# A nanobody against a Pseudidiomarina gamma-glutamylcyclotransferase family protein

The target is a gamma-glutamylcyclotransferase family protein from Pseudidiomarina, and the sequence used here may be one domain of it.

Target sequence: MKLETVFVYGSLKRGFQNHALLAQSVAVGDATTKLPYVMLRGPGFPFLLQEHPQCQARPVHGELYAVNPDTLAQLDALEGHPHFYEREPIELVGADGSEHWAWCYFLKDLEVLSDDHQIDAASATYNWQIDYALPLEKRTA

The site consists largely of loops. On the target, P43, G44 and F45 form one, with F47 on a strand nearby. A helical stretch from D76 to E79 leads into another loop, G80 to F84, and a further segment carries D109, E111, V112 and S114.

The binder is a nanobody of 115 residues. Numbering is sequential along each chain and follows no antibody scheme.

Starting design: EVQLVESGGGLVQAGESLRLSCAASGSLSDFPMMGWYRQPPGKQREGVAAIFGNGGTLYAESVKGRFAISKANAKNTVYLQMNSLRPEDTAVYYCKVIQGNNAYWGQGTQVTVSS

Here is the predicted structure of the unmutated complex.
């Protein structure tokens, strides 16, 4: 059975509300994207875009997992692939300097972000850990 | 396959309220995203409000404080409460639901707000 590698940066990370989908998967380790991307504040999870005309892209920190085909299908369903999010292969650098290619989910349904949606563009002060590290019982359901 | 039926549209005067309903033929409890979109006359379709699997919501800035999205899982229905309506809210309103690997759209319901 061939394993795929997936990079997770939001609700699938350890300690976040959807991590249980990765409970039987092999944690490869922490990683950072080689190319910069745009992370926007969402309602209890981040939106990730490859680019945005009003926001500066930054390297994204997250976690790598090796997943079997059944788990990948569950992740696709959670993310609404390919209509809500669409996964693309990207390059990552692990904490030990190792280089990886992994699937990463990017927001596809850009219509959900109308021109007048508030965009949190405070890149250096946007603290994913503060916004999304709340105990699961305190996050909206 | 999920079928979506919108209702609750109509002609109203500015300042009045409407409640749109979107009834689904299947369960809504596992959907990653449900939302309302609108197409004003002669313009592109735009997002209005969305509710996600975690219960979080997102609103277009032009409707914040006036519109509220909600879902009733027991009724397989998504609602859009539209208060303090303005003529610029005139549009065909569409319900969208993403379930697994599929996206479903309703046929639309007309909302017309006269001044």
């Amino acid at each position: 059975m061939k394993l795929e590698t997936v990079f997770v940066y939001g609700s699938l990370k350890r300690g976040f509300q959807n991590h249980a989908l990765l409970a039987q998967s092999v944690a490869v380790g922490d990683a950072t994207t080689k190319l910069p991307y745009v992370m926007l504040r969402g309602p209890g999870f981040p939106f990730l875009l490859q680019e945005h005309p009003q926001c500066q892209a930054r390297p994204v920190h997250g976690e790598l997992y090796a997943v079997n085909p059944d788990t990948l299908a569950q992740l696709d369903a959670l993310e609404g692939h390919p209509h809500f999010y669409e996964r693309e292969p990207i390059e990552l650098v692990g904490a030990d300097g190792s280089e990886h290619w992994a699937w990463c989910y990017f927001l596809k349904d850009l219509e959900v972000l109308s021109d007048d949606h508030q965009i949190d563009a405070a890149s250096a002060t946007y603290n994913w850990q503060i916004d999304y590290a709340l105990p699961l019982e305190k996050r909206t359901a | 396959e999920v079928q979506l039926v919108e209702s609750g549209g109509g002609l109203v005067q500015a300042g009045e309220s409407l409640r749109l309903s979107c009834a689904a033929s299947g369960s809504l409890s596992d959907f990653p995203m449900m939302g309302w979109y609108r197409q004003p006359p002669g313009k592109q379709r735009e997002g209005v409000a969305a509710i996600f699997g975690n219960g979080g919501t997102l609103y277009a800035e032009s409707v914040k404080g006036r519109f509220a999205i909600s879902k009733a899982n027991a009724k397989n229905t998504v609602y859009l409460q539209m208060n303090s309506l303005r003529p610029e809210d005139t549009a065909v309103y569409y319900c969208k639901v993403i379930q697994g690997n599929n996206a479903y759209w309703g046929q639309g319901t007309q909302v017309t707000v006269s001044s």

At the outset, the binder's CDR1 meets target F84, CDR2 lies against the region around P43, and CDR3 runs alongside G80, H81 and H83. Binder Y37 and K96 both engage target D109. Every structure and outcome here is computed, and none rests on a binding measurement.

## The CDR loops on the target's aromatic residues

How does the F52N variant stack up against the starting design? Its predicted binding is far behind. Binder F52, in CDR2, rests against target P43, F45 and F84, and with asparagine there the complex cannot be modelled with confidence. A small polar amide is probably a poor substitute for a broad nonpolar ring among these hydrophobic side chains. F52 stays.

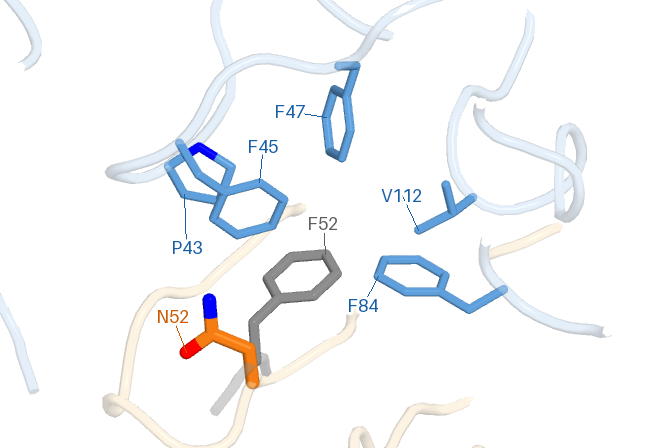
F52N, laid onto the earlier design's pose, is shown with target P43, F45, F47, F84 and V112, with the old side chain gray, the new one orange and the target's residues blue. Here and below, any dashes link polar atoms that lie close in one sampled model; some don't hold up in repeat predictions, and the text doesn't count them.

Is the variant with K96G, I98M and G100R, all in CDR3, an upgrade or a downgrade? It is a large predicted downgrade. In the starting design, binder K96 forms a salt bridge with target D109, I98 sits against G80 and H83, and G100 only grazes D76, A77, G80 and H81. The variant has no reliable pose. Glycine cannot make the salt bridge, and arginine may be too bulky for position 100, but the effects cannot be separated. All three changes are dropped.

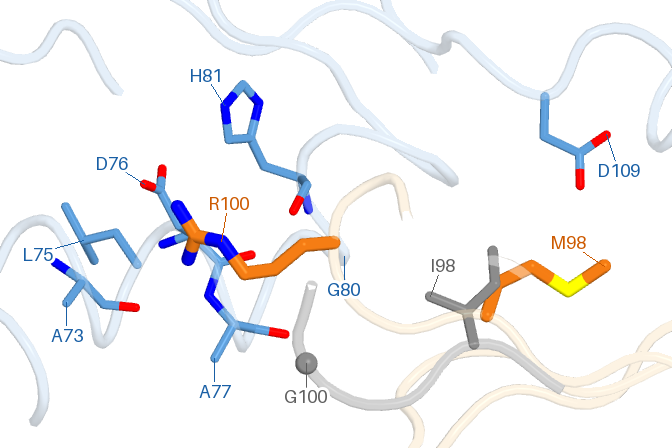
G100R and I98M, laid onto the earlier design's pose, appear with target residues including D76, A77, G80, H81 and D109.

Is it worth making M33Y, N54D and N101S together? Probably not, since binding is predicted to fall sharply. Binder M33 in CDR1 touches target F84. N54 in CDR2 hydrogen-bonds to the backbone of target P43, and N101 in CDR3 to the backbone of H81. No dependable pose emerges after the changes. Aspartate lacks asparagine's hydrogen-bond donor, tyrosine adds bulk and serine has less reach, so any of them could contribute. The starting design stands.

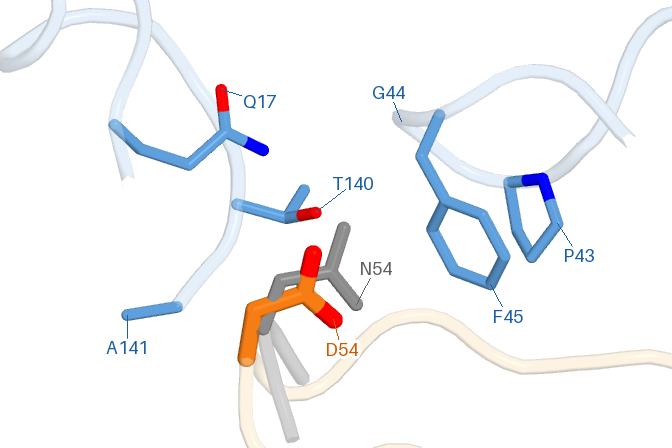
N54D, laid onto the earlier design's pose, is drawn with target residues including Q17, P43, G44 and F45.

Does L58F weaken the interaction with the target? Yes, it is predicted to. Binder L58, in CDR2, nestles against target F47, V112 and H117, whereas the phenylalanine variant cannot be placed with confidence. Both side chains are hydrophobic, so the difference may lie in shape, with a rigid ring fitting less well than leucine. L58 is retained.

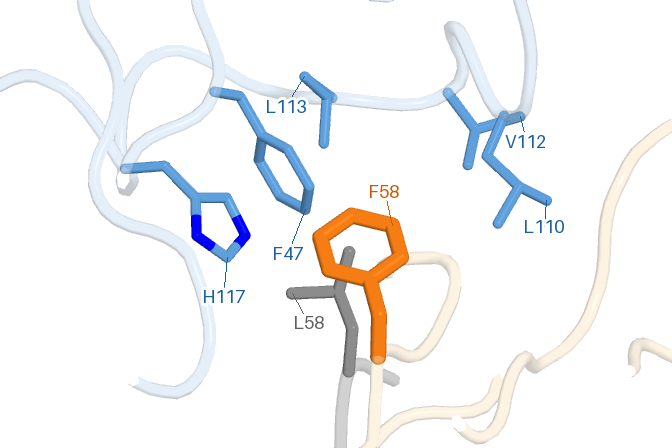
L58F is shown with target F47, L110, V112, L113 and H117.

## CDR1 and the loops beside it

How does the variant with P32V, M33L and N101T compare with the starting design? It comes out ahead in predicted binding. In CDR1, binder P32 only brushes target A77 and L78, while V32 settles against G80 and F84. L33 keeps methionine's contact with F84.

In CDR3, T101 gives up asparagine's hydrogen bond to the backbone of target H81 and instead lies against D76 and H81, keeping its own backbone hydrogen bond to H83. Binder I98 loses touch with G80. Closer nonpolar contact around F84 may outweigh these losses, though no single change can take the credit. All three are carried forward in the best design so far.

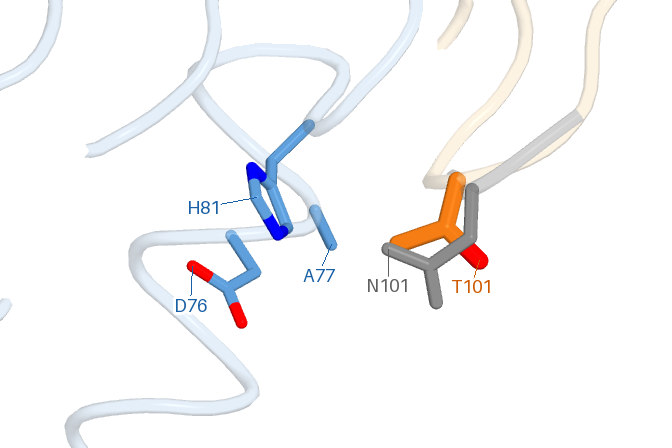
N101T appears beside target D76, A77 and H81.

Do V32A, G56S and G100N together make an upgrade or a downgrade? They make a steep downgrade in predicted binding, and the pose becomes uncertain. Alanine shortens the binder side chain that meets target G80 and F84. The other changes add side chains where glycines skim the target, G56 in CDR2 near P43 and G100 near A77, G80 and H81. Lost contact, crowding or reduced loop flexibility could each be responsible. None of the changes is kept.

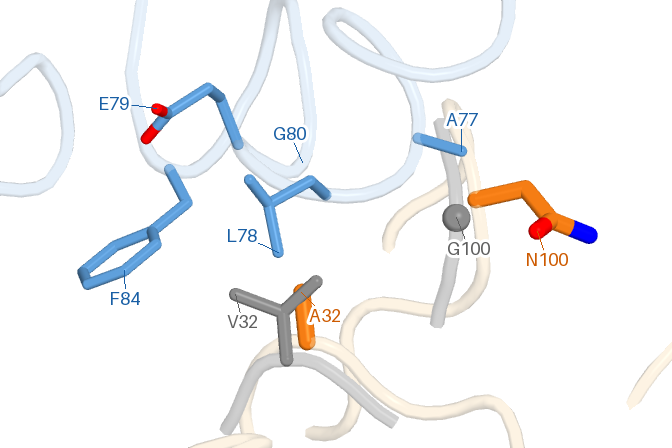
V32A and G100N are shown with target A77, L78, E79, G80 and F84.

Is S29K worth making? Not for binding, where essentially no change is expected. Neither serine nor lysine at this CDR1 position makes lasting contact with the target, which probably explains the indifference. A salt bridge appears elsewhere, between binder K64 and target D116, without a predicted benefit overall. S29 remains.

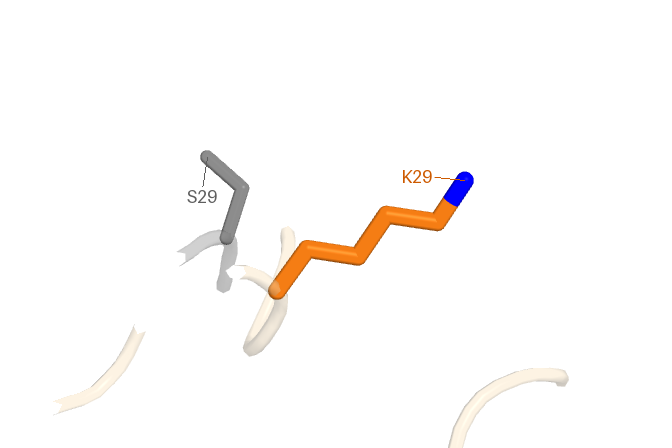
S29K is shown with no target residue close enough to be drawn.

Does F52Y loosen the binder's hold on the target? Yes, the predicted interaction is weaker. Tyrosine keeps phenylalanine's contacts with target P43, F45 and F84 and also reaches F47. Binder L58 gains contact with target L110, and binder K64 bonds with S114 and D116.

However, binder V32 comes away from target G80 and F84, and the backbone hydrogen bond between binder G47 and target E111 is lost. Accommodating the hydroxyl may shift the binder, trading useful contacts for less useful ones. The design keeps F52.

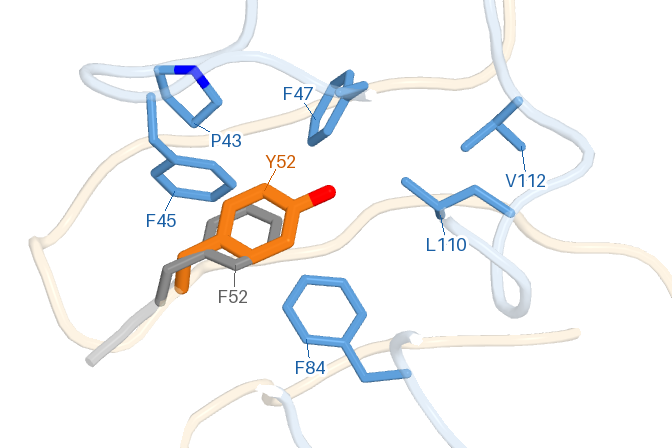
F52Y is drawn with target P43, F45, F47, F84, L110 and V112.

How does M34L stack up against the best design so far? It is predicted to bind better. Neither methionine nor leucine at this CDR1 position touches the target steadily, yet binder F52 gains a contact with target V112. Position 34 usually points into a nanobody's core, so leucine may adjust how the loops are supported, although the contacts do not establish this. M34L is carried forward with P32V, M33L and N101T.

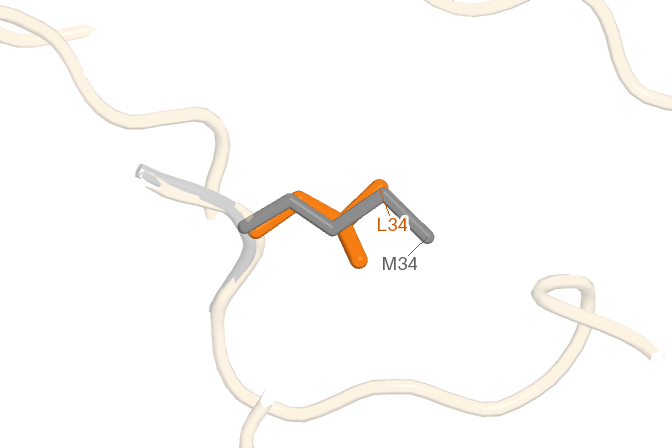
M34L is shown with no target residue near enough to appear.

## Around the target's H83 and F84

For binding, is A103F an upgrade or a downgrade? It is a predicted downgrade. Binder A103, in CDR3, touches target H83, and phenylalanine touches the same residue without finding another partner. The contacts do not explain the loss, though the ring may be awkward to accommodate. A103 stays.

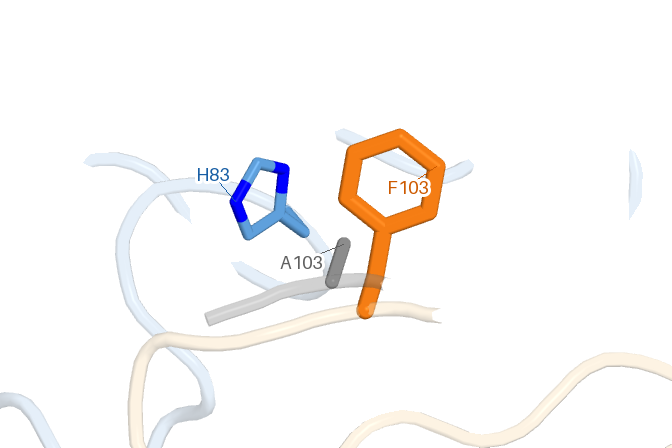
A103F appears next to target H83.

Is V32F worth trying? Probably not, as a large drop in binding is predicted. Binder V32 meets target G80 and F84, and phenylalanine keeps both while spreading onto L78, E79 and Y85. Meanwhile, binder F52 loses target V112. The ring may wedge against the target and disturb the fit next door, so touching more residues need not mean fitting better. Valine is kept.

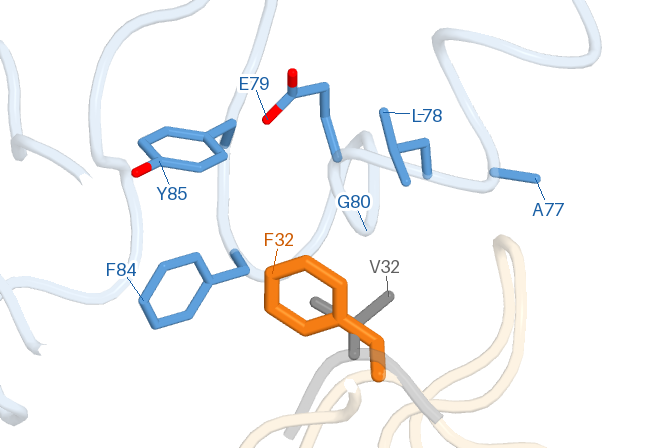
V32F is shown with target A77, L78, E79, G80, F84 and Y85.

## CDR2, CDR3 and the target's D109 to S114 segment

Does combining L58I, Y59F and G100S weaken the interaction? Yes, according to the prediction. Binder L58 leans on target F47 in the best design so far, but isoleucine, which branches closer to the backbone, loses that contact and only grazes V112. Its CDR2 neighbour at 59 brushes target S114 with either ring. S100 presses on target A77, which glycine merely skims, and binder F52 loses V112. Poorer hydrophobic contact along CDR2 is a plausible cause, but the changes are not tested separately. None is adopted.

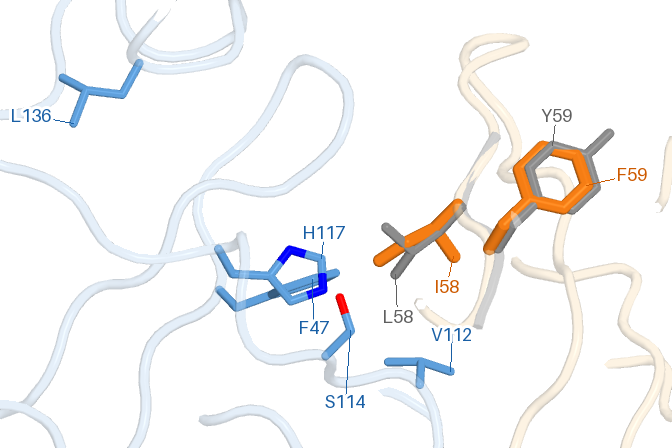
L58I and Y59F are drawn with target residues including F47, V112, S114 and H117.

Where does K96R stand against the best design so far? It is roughly level in predicted binding. Arginine at this CDR3 position forms a salt bridge with target D109, just as lysine does, which suggests that either long, positively charged side chain serves. With no clear gain, K96 remains.

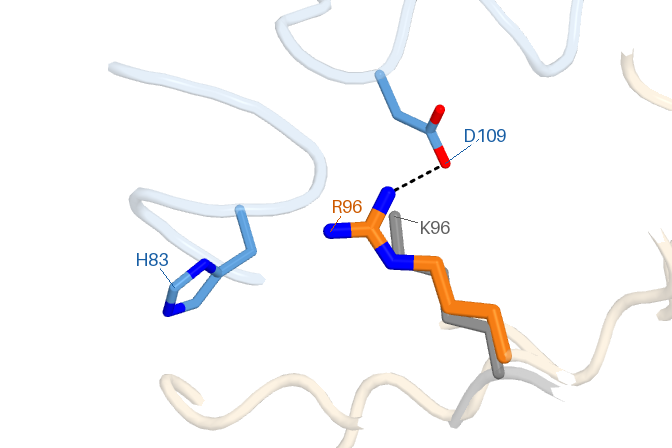
K96R is shown with target H83 and D109.

Is the variant with F52H, Y59F and G100P an upgrade or a downgrade? Predicted binding makes it a downgrade. Binder H52 still meets target P43, F45 and F84 but no longer reaches V112. The faint contact at binder position 59 moves from target S114 to V112 and L113, and P100 rests on A77.

Elsewhere, binder N54 comes off target F45, and T101 comes off D76 and H81. A smaller, more polar ring at 52 and a stiffer CDR3 could both cost binding, and their shares are unknown. All three changes are left out.

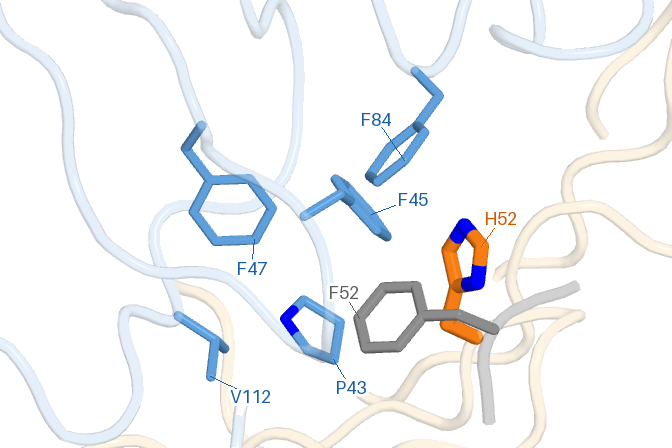
F52H appears with target P43, F45, F47, F84 and V112.

Is Y59E worth making? Not for binding, which is expected to stay about the same. Binder Y59 has only a glancing contact with target S114, and glutamate has no steady contact at all. Exchanging a ring for a negative charge with so little effect suggests that this position contributes little. Y59 is kept.

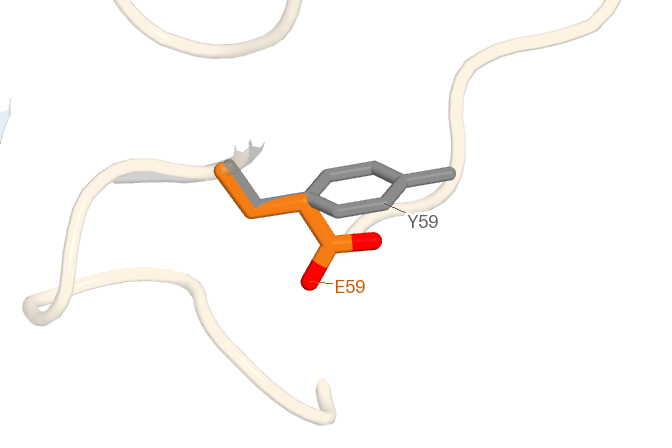
Y59E is shown with no target residue close enough to be drawn.

## The whole interface

The best design overall carries P32V, M33L, M34L and N101T. It is predicted to bind far better than the starting design, and its interface is modelled with confidence.

Final design: EVQLVESGGGLVQAGESLRLSCAASGSLSDFVLLGWYRQPPGKQREGVAAIFGNGGTLYAESVKGRFAISKANAKNTVYLQMNSLRPEDTAVYYCKVIQGTNAYWGQGTQVTVSS

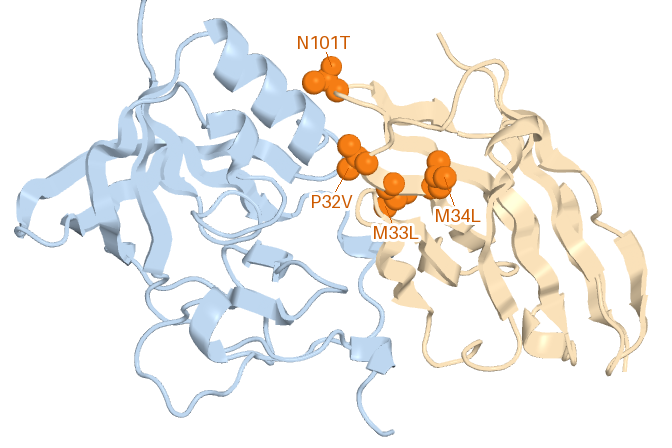
The whole final complex is shown with the target pale blue, the binder pale orange and the side chains that differ from the start as orange spheres.

The predictions favor a hydrophobic centre built around target F84, which binder V32, L33, F52 and I98 all touch. Position 52 does best with phenylalanine, which also spans target P43, F45 and V112. Medium-sized aliphatic side chains suit positions 32 and 33, although valine and leucine arrive there together with T101. Leucine is favored at 58, against target F47, and at 34, where it appears to act indirectly.

Around this centre, the favored design has a positive charge at 96, lysine or arginine, paired with target D109. Its framework holds the same segment: binder Y37 hydrogen-bonds to D109, binder R45 forms a salt bridge with target E111, and the backbone of binder G47 bonds to that of E111. Binder N54 hydrogen-bonds to the backbone of target P43, T101 lies against D76 and H81, and the small A103 meets H83. Positions 29 and 59 tolerate the charged residues tried there.

The predictions argue against phenylalanine at 32, 58 or 103, and against added polarity at 52. Glycine is the cautious choice at 100, since every variant replacing it loses predicted binding, though always alongside other changes. Overall, they favor side chains that fit the available space over larger ones that simply reach more of the target.